User: How can a nanobody cover the exposed hydrocarbon of a mostly helical site while accommodating the acidic side chains beside it? The target is the Death on curing protein from Granulicella.

Target sequence: MIWRFLTVENIIALQAEQIDLYGGSHGLRDFGLLESAVSRAKNKVNYEPDATVPQVAASLSWGLVKNHAFIDGNKRIGLVSLIVFLGANGYRSVKSPMEESAMVLRAAASEITEDEWTAWVERSVAPLA

Starting nanobody: QVQLQESGGGLVQAGDSLRLSCAASGRTIIPLRDGWFRQAPGKEREFVAGIASRFPKTHYADFVKGRFTISRDNVKNTVYLQMNSLKPEDTAVYYCAAKGIVVWEGELTLTRYWGQGTQVTVSS

In silico complex, binder last:
Amino acid sequence: MIWRFLTVENIIALQAEQIDLYGGSHGLRDFGLLESAVSRAKNKVNYEPDATVPQVAASLSWGLVKNHAFIDGNKRIGLVSLIVFLGANGYRSVKSPMEESAMVLRAAASEITEDEWTAWVERSVAPLA
Amino acid sequence: QVQLQESGGGLVQAGDSLRLSCAASGRTIIPLRDGWFRQAPGKEREFVAGIASRFPKTHYADFVKGRFTISRDNVKNTVYLQMNSLKPEDTAVYYCAAKGIVVWEGELTLTRYWGQGTQVTVSS
Repeated sequence: MIWRFLTVENIIALQAEQIDLYGGSHGLRDFGLLESAVSRAKNKVNYEPDATVPQVAASLSWGLVKNHAFIDGNKRIGLVSLIVFLGANGYRSVKSPMEESAMVLRAAASEITEDEWTAWVERSVAPLA
Repeated sequence: QVQLQESGGGLVQAGDSLRLSCAASGRTIIPLRDGWFRQAPGKEREFVAGIASRFPKTHYADFVKGRFTISRDNVKNTVYLQMNSLKPEDTAVYYCAAKGIVVWEGELTLTRYWGQGTQVTVSS
């Protein structure tokens, strides 16, 4: 399998887009926290050879939500990065934007665990046709 | 290469409705936002309506508020513009636009794309 990873530059551009759409402050609070979140995907693939695309996407998005590397838009970046990672790797979400938002909010508020987040992602995707 | 294809334009009478559609081909765009613009003869291209792909939020130009509705079908990857109560002043070429991530030769790039446009003509 050929993996398509999001770069730090990709995530910064996505955050800027979310700020332009919804308002808030541009900018990165902590580059190291961003690098750490982005590295989760490659690390998971490297150390877990049986990891699936939904599992790797969930690890990336969880890190972006929980590490809180940007001044604003961390929840939005978590969801957007999940969707982009899935799409780049041959999957799409089958859940409504409303359900997606609700689950990201629960993740940010620590109302679900990372394992519960991953399980939700796994049952929320279908292959791209 | 990603291409956007508009459909649904045509000639109608004042007061009629039309529904424009915009479909992406090329299968490599992951959309973040979509929009409709229009250009009447002798005028600049102007914004009509926009919709964000996730955490949906719609925006409308003042001149069309209340008459037009933008929507998105994420399953079909298609954006719609429902235009009601059309006026002769709405006569223009309507362009869809998308901004999203494109996968090209293993790289991911945030890019904007435009359609070729569809003519809407509203007779009095």

Expert: Burying nonpolar surface is generally favorable, but polar groups that lose their water need new partners. All structures and binding effects here come from a computer model, not from measurement. Numbering is sequential along each chain, with no antibody scheme. Each round makes replacements in the incumbent, the best nanobody so far.

User: Round one changes Ala52 to Gly and Ser53 to Glu in CDR2. The alanine rests against target Leu21, and the serine grazes target Pro97. What happens?

Expert: Predicted binding is much weaker, so the starting design stays. No reliable bound arrangement emerges to explain it. Glycine may loosen the loop, or glutamate may be unwelcome near an acidic surface.

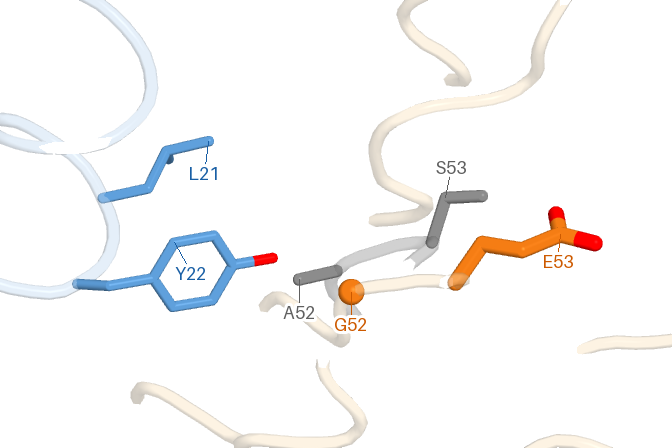
Ala52 to Gly and Ser53 to Glu near target Leu21 and Tyr22, with old side chains gray, new ones orange and target residues blue. Dashes in these pictures mark polar contacts in a single prediction; the text goes by what most predictions agree on, which may be fewer bonds.

User: Next come Arg54 to Leu in CDR2 and Ile101 to Trp in CDR3. On the target, the arginine forms a salt bridge with Glu100, makes a backbone hydrogen bond to Tyr22 and touches Ile83; the isoleucine meets Leu14 and Val84.

Expert: Predicted affinity decreases, and neither is kept. Leu54 touches target Val80 and Ile83 but loses both polar links. Trp101 adds target Asn10, while binder Leu108 loses its hydrogen bond to that residue. The added packing probably cannot repay these losses.

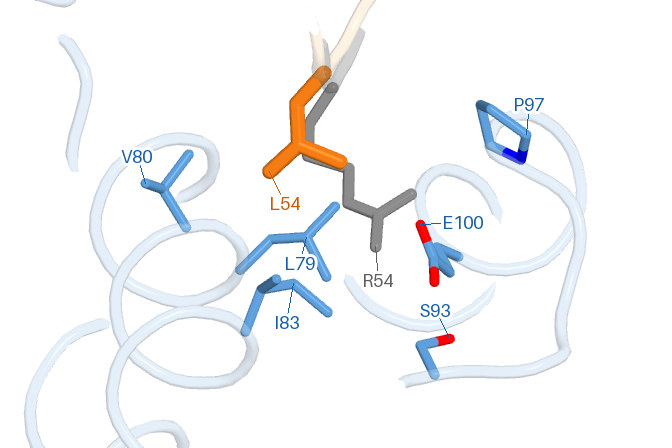
Arg54 to Leu near target Val80, Ile83 and Glu100.

User: What about Leu32 to Pro in CDR1, with Ala52 to Pro? The old residues contact target Leu14 and Leu21, respectively.

Expert: The modelled interaction gets far weaker, and the pair is dropped. The nanobody cannot be placed with confidence. Proline restricts the backbone and removes an amide hydrogen, so either loop might be distorted.

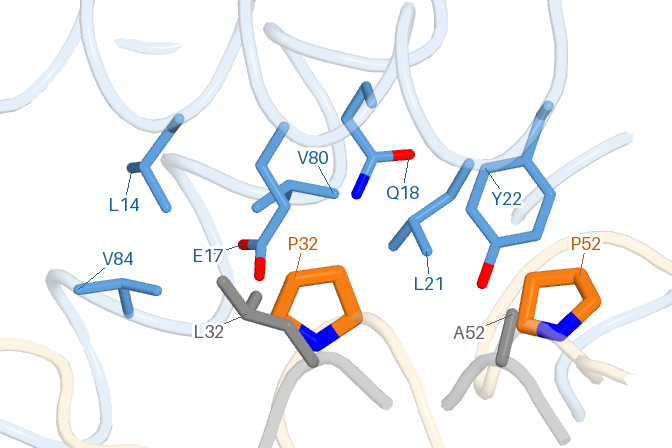
Leu32 to Pro and Ala52 to Pro near target Leu14, Glu17 and Leu21.

User: Round four changes Ile30 to Asn and Leu32 to Trp in CDR1. The isoleucine lies against target Ile83, Val84 and Gly87, and the leucine against target Leu14.

Expert: This variant is predicted to bind much more weakly and is discarded. Its placement is uncertain, but a polar amide on a nonpolar patch and an oversized ring are both plausible causes.

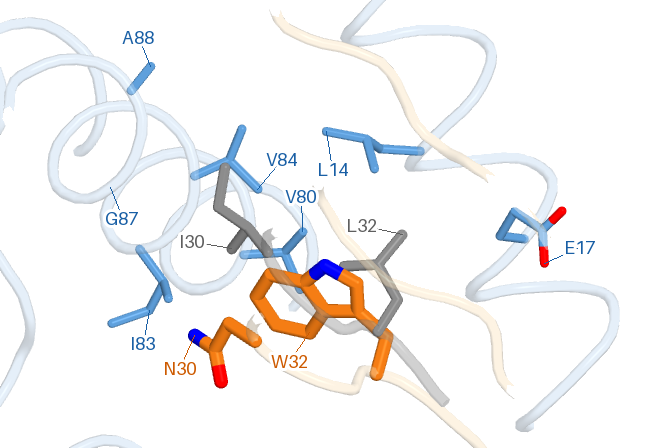
Ile30 to Asn and Leu32 to Trp near target Leu14, Ile83 and Val84.

User: And Gly106 to Asn with Leu108 to Arg, in CDR3? The glycine brushes target Arg4. The leucine contacts target Leu6 and Ala88 and makes a backbone hydrogen bond to target Asn10.

Expert: Predicted affinity decreases sharply, leaving the incumbent in place. There is no trustworthy complex to inspect. Putting a charge against hydrocarbon may be costly, though losing glycine's flexibility could also matter.

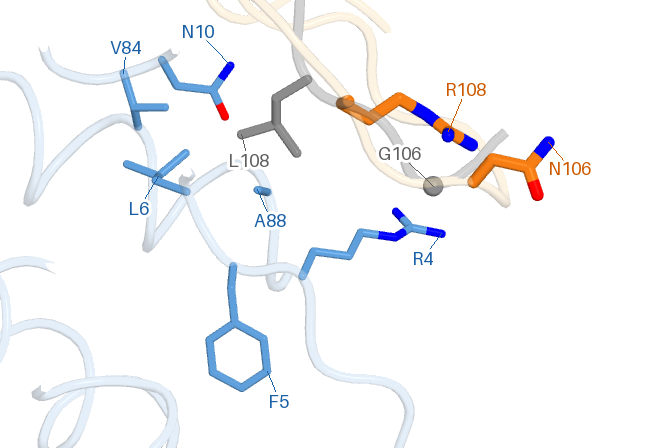
Gly106 to Asn and Leu108 to Arg near target Arg4, Leu6 and Ala88.

User: Round six changes Ser53 to Gly and Phe55 to Val. On the target, the serine skims Pro97, while the phenylalanine contacts Tyr22, Arg76, Leu79 and Ser101, with a backbone hydrogen bond to Tyr22.

Expert: Predicted binding is weaker, so both are set aside. Gly53 only grazes target Tyr22, and Val55 target Pro97. Binder Lys57 gains a hydrogen bond to the backbone of target Leu21, but valine seems too small to stand in for the ring.

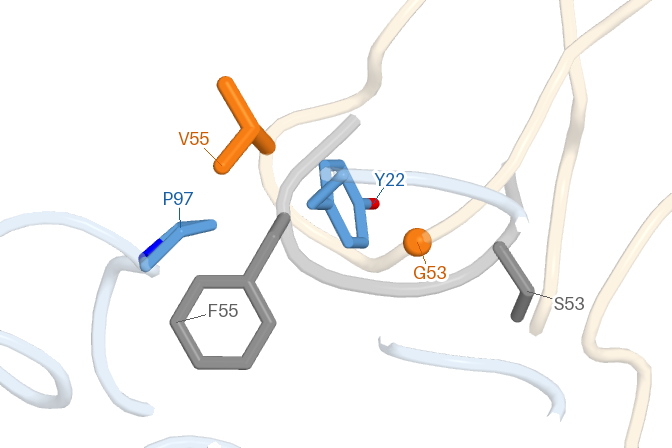
Ser53 to Gly and Phe55 to Val near target Tyr22 and Pro97, with the old binder laid onto the new pose.

User: What of Ile30 to Leu and Glu107 to Arg? The isoleucine touches target Ile83, Val84 and Gly87; the glutamate, in CDR3, has no persistent contact.

Expert: The modelled interaction gets stronger, making this the incumbent. Leu30 meets target Val80, Ile83 and Val84, and binder Ile29 and Leu108 also reach that Val84, although CDR2 loses some packing. Arg107 finds no steady partner. Better nonpolar fit or a more positive charge facing an acidic site could each contribute.

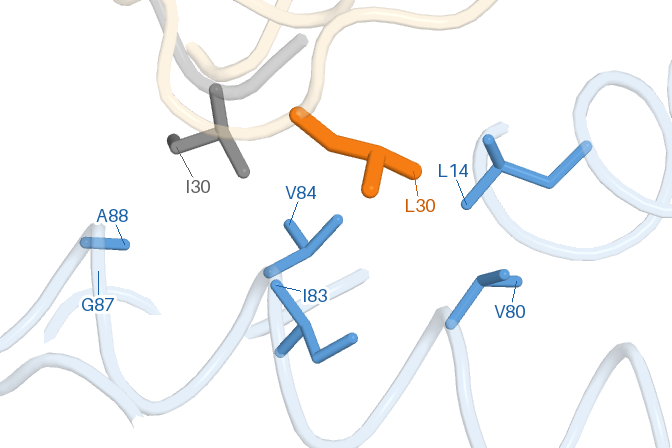
Ile30 to Leu near target Val80, Ile83, Val84 and Gly87.

User: Round eight changes Ile101 to Val and Leu108 to Ile. On the target, the isoleucine touches Leu14 and Val84; the leucine meets Leu6, Val84 and Ala88 and hydrogen-bonds to Asn10.

Expert: Predicted affinity increases, and both carry forward. Val101 keeps only target Val84, while Ile108 retains the leucine's interactions and adds packing against target Asn10. Binder Val103 gains target Ala88, and binder Leu110 trades target Glu17 for Ala13 and Leu14. CDR3 may be settling more snugly as a whole.

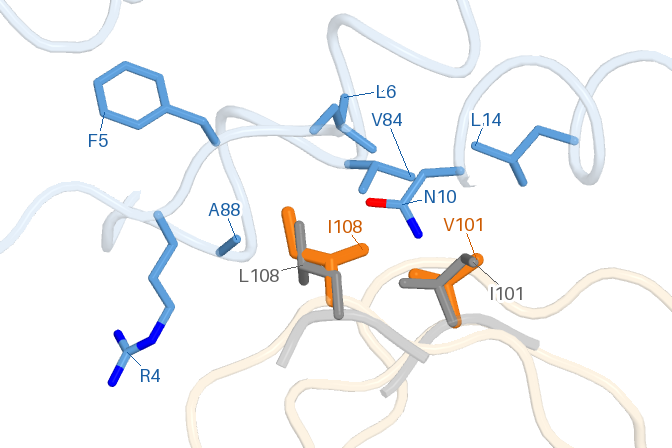
Ile101 to Val and Leu108 to Ile near target Leu6, Asn10 and Val84.

User: Next are Asp34 to Met in CDR1 and Gly100 to Ala in CDR3. Neither old residue touches the target consistently.

Expert: The design is predicted to bind more tightly and becomes the incumbent. Neither new residue makes steady contact, so the effect looks indirect, perhaps through loop support or removal of a negative charge. Binder Lys57 gains contact with target Tyr22, and binder His59 leans on target Leu21 and hydrogen-bonds to its backbone.

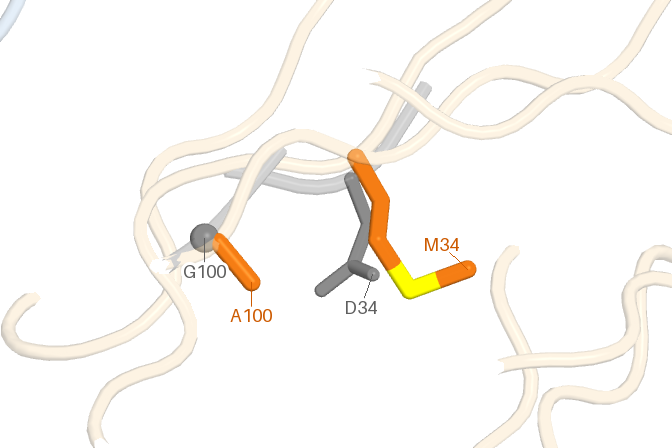
Asp34 to Met and Gly100 to Ala, with no target residue close enough to draw.

User: Round ten changes Leu32 to Phe and Ile108 to Trp. The leucine now touches target Glu17, and the isoleucine target Leu6, Asn10, Val84 and Ala88.

Expert: Predicted binding is far weaker, and the incumbent stands. Phe32 adds target Leu14 and Leu21. Trp108 also reaches target Leu14 but loses Ala88 and the backbone hydrogen bond to Asn10. Binder Ile29 and Leu30 both leave target Val84, suggesting that the extra bulk displaces neighboring contacts.

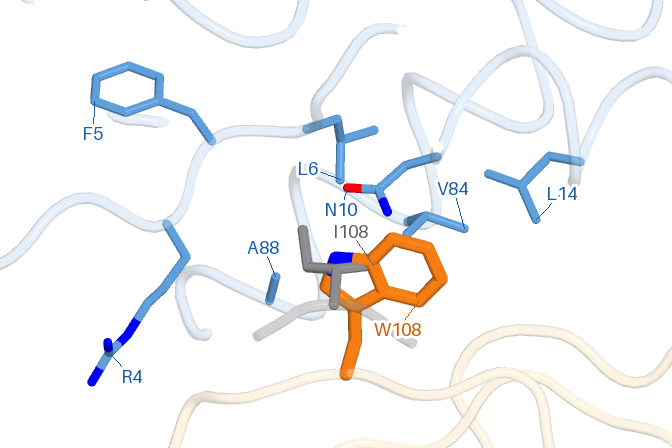
Ile108 to Trp near target Leu6, Asn10, Leu14 and Val84.

User: How about Leu30 to Gln and Ser53 to Asp? The leucine covers target Val80 and Val84, and the serine now brushes target Tyr22.

Expert: The modelled interaction gets weaker, so neither stays. Gln30 keeps only target Val84, and Asp53 remains marginal against target Tyr22. Reduced nonpolar packing, added negative charge or both may be responsible.

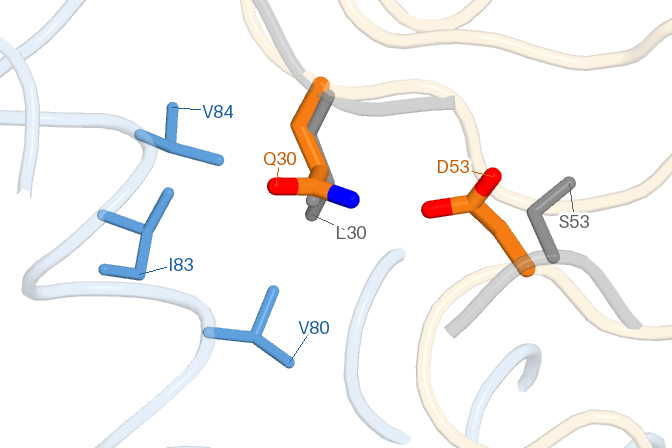
Leu30 to Gln and Ser53 to Asp, with target Val80, Ile83 and Val84.

User: Round twelve changes Lys99 to Asn and Gly106 to Trp in CDR3. The lysine lies along target Glu17 in a salt bridge; the glycine skims target Arg4.

Expert: Predicted affinity decreases greatly, and the pair is rejected. Neither new residue holds a target contact, the nanobody shifts, and binder Leu110 leaves target Ala13 and Leu14. The lost charge pair is a likely contributor, but tryptophan could also reshape the loop.

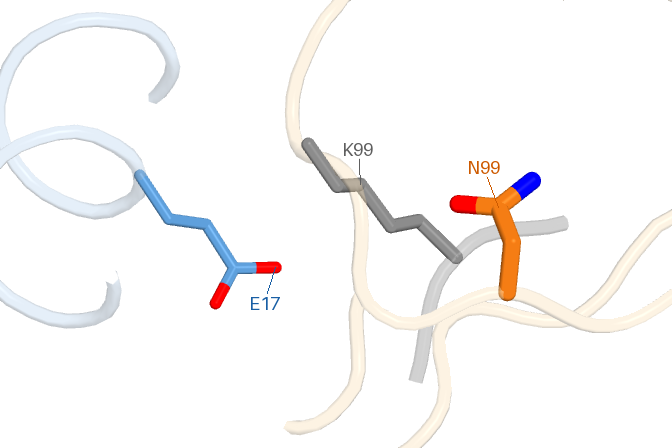
Lys99 to Asn near target Glu17.

User: And Ile29 to Leu with Arg33 to Tyr, in CDR1? On the target, the isoleucine meets Val84, Gly87 and Ala88, while the arginine touches Leu21 and forms a salt bridge with Glu17.

Expert: Predicted binding is about the same, so the incumbent remains. Leu29 keeps the same partners, and Tyr33 keeps target Leu21 without the salt bridge. New hydrogen bonds from binder Arg54 and Lys57 to target Tyr22 may compensate, or binder Lys99 may suffice for target Glu17.

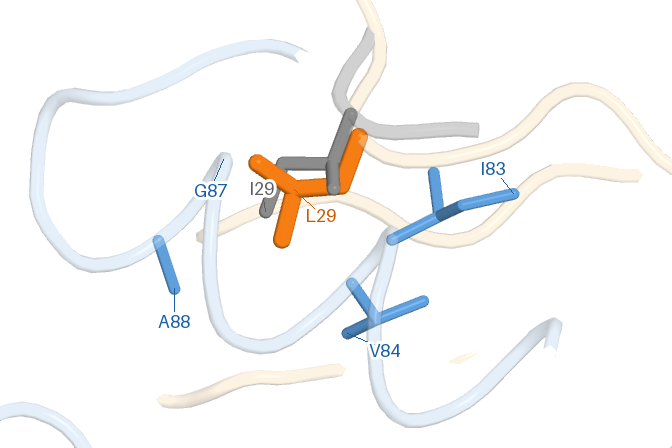
Ile29 to Leu near target Val84, Gly87 and Ala88.

User: Round fourteen changes Ile29 to Tyr, at that same patch, and Lys57 to Asn in CDR2. The lysine rests on target Tyr22.

Expert: This design is predicted to bind more weakly and is not kept. Tyr29 retains target Gly87 and Ala88 but loses Val84, while Asn57 still touches target Tyr22. The ring may fit poorly, though the lost positive charge could matter too.

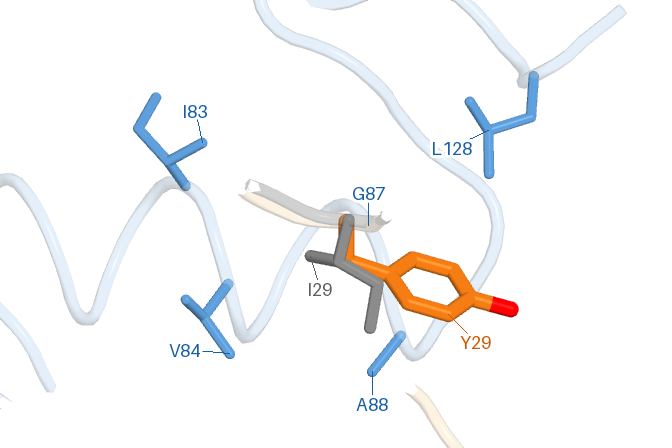
Ile29 to Tyr near target Val84, Gly87 and Ala88.

User: What about Arg54 to Tyr and Phe55 to Tyr? On the target, the arginine now touches Leu79 and Pro97 and pairs with Glu100. The phenylalanine meets target Tyr22 and Pro97, with a backbone hydrogen bond to the former.

Expert: Predicted affinity is essentially unchanged, and the incumbent holds. Tyr54 keeps the packing, adds target Ile83 and hydrogen-bonds to target Glu100. Tyr55 adds hydrogen bonds to target Ser101 and the backbone of target Pro97. These gains may just offset the lost salt bridge and the cost of dehydrating hydroxyls.

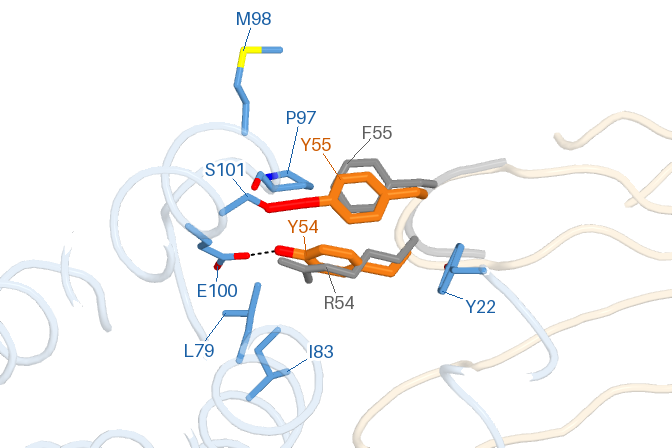
Arg54 to Tyr and Phe55 to Tyr near target Tyr22, Pro97, Glu100 and Ser101.

User: Round sixteen changes Ile29 to Ser and Leu30 to Ile. The isoleucine contacts target Val84, Gly87 and Ala88, and the leucine target Val80 and Val84.

Expert: The modelled interaction gets much weaker, and both are dropped. Ser29 has no lasting contact, Ile30 touches only target Gly87, and binder Ile108 loses target Val84. Uncovering that valine probably accounts for much of the decline.

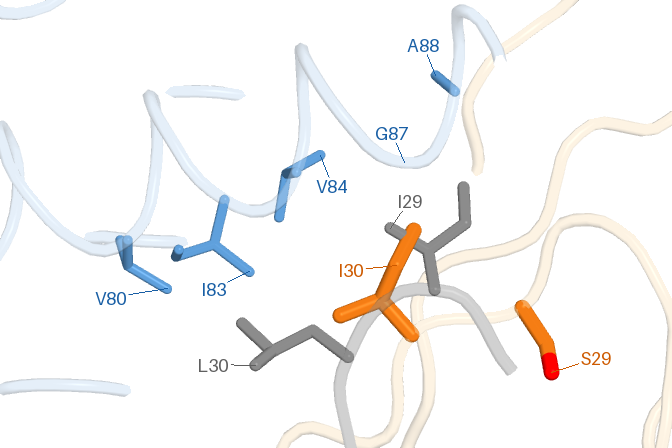
Ile29 to Ser and Leu30 to Ile near target Val80, Val84 and Gly87.

User: Which design is best overall?

Expert: The incumbent from round nine, predicted to bind far more tightly than the start, with a confidently modelled interface. It carries Ile30 to Leu, Asp34 to Met, Gly100 to Ala, Ile101 to Val, Glu107 to Arg and Leu108 to Ile.

Final nanobody: QVQLQESGGGLVQAGDSLRLSCAASGRTILPLRMGWFRQAPGKEREFVAGIASRFPKTHYADFVKGRFTISRDNVKNTVYLQMNSLKPEDTAVYYCAAKAVVVWEGRITLTRYWGQGTQVTVSS

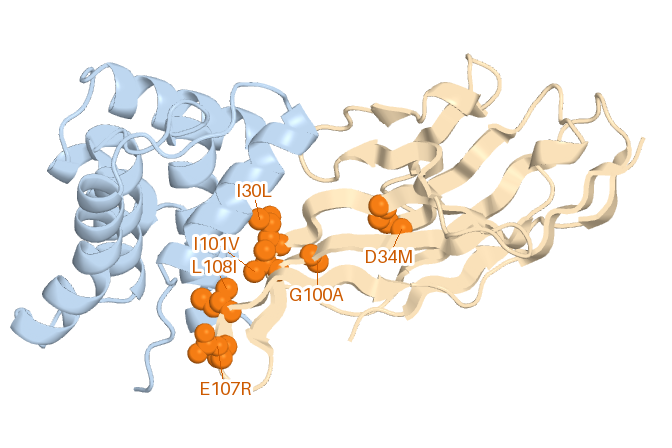
The whole final complex, with the target pale blue, the binder pale orange and side chains that differ from the start as orange spheres.

User: What does this target want from a binder?

Expert: Replacements come in pairs here, so individual preferences are inferred. The predictions favor medium-sized aliphatic side chains around target Val84, supplied by binder Ile29, Leu30, Val101 and Ile108, with the last keeping its backbone hydrogen bond to target Asn10. They also favor a ring at binder position 55 against target Tyr22, and partners for the acids: binder Lys99 for target Glu17 and binder Arg54 for target Glu100. Tyrosine appears tolerated at binder positions 33, 54 and 55, and the binder's Met34 and Ala100 together seem to help indirectly.

On the binder, the predictions argue against polar residues at 29, 30 and 108, bulky rings at 29, 32 and 108, acids at 53, proline at 32 or 52, and replacing Gly106. Preserving the close nonpolar fit appears to matter more than adding contacts.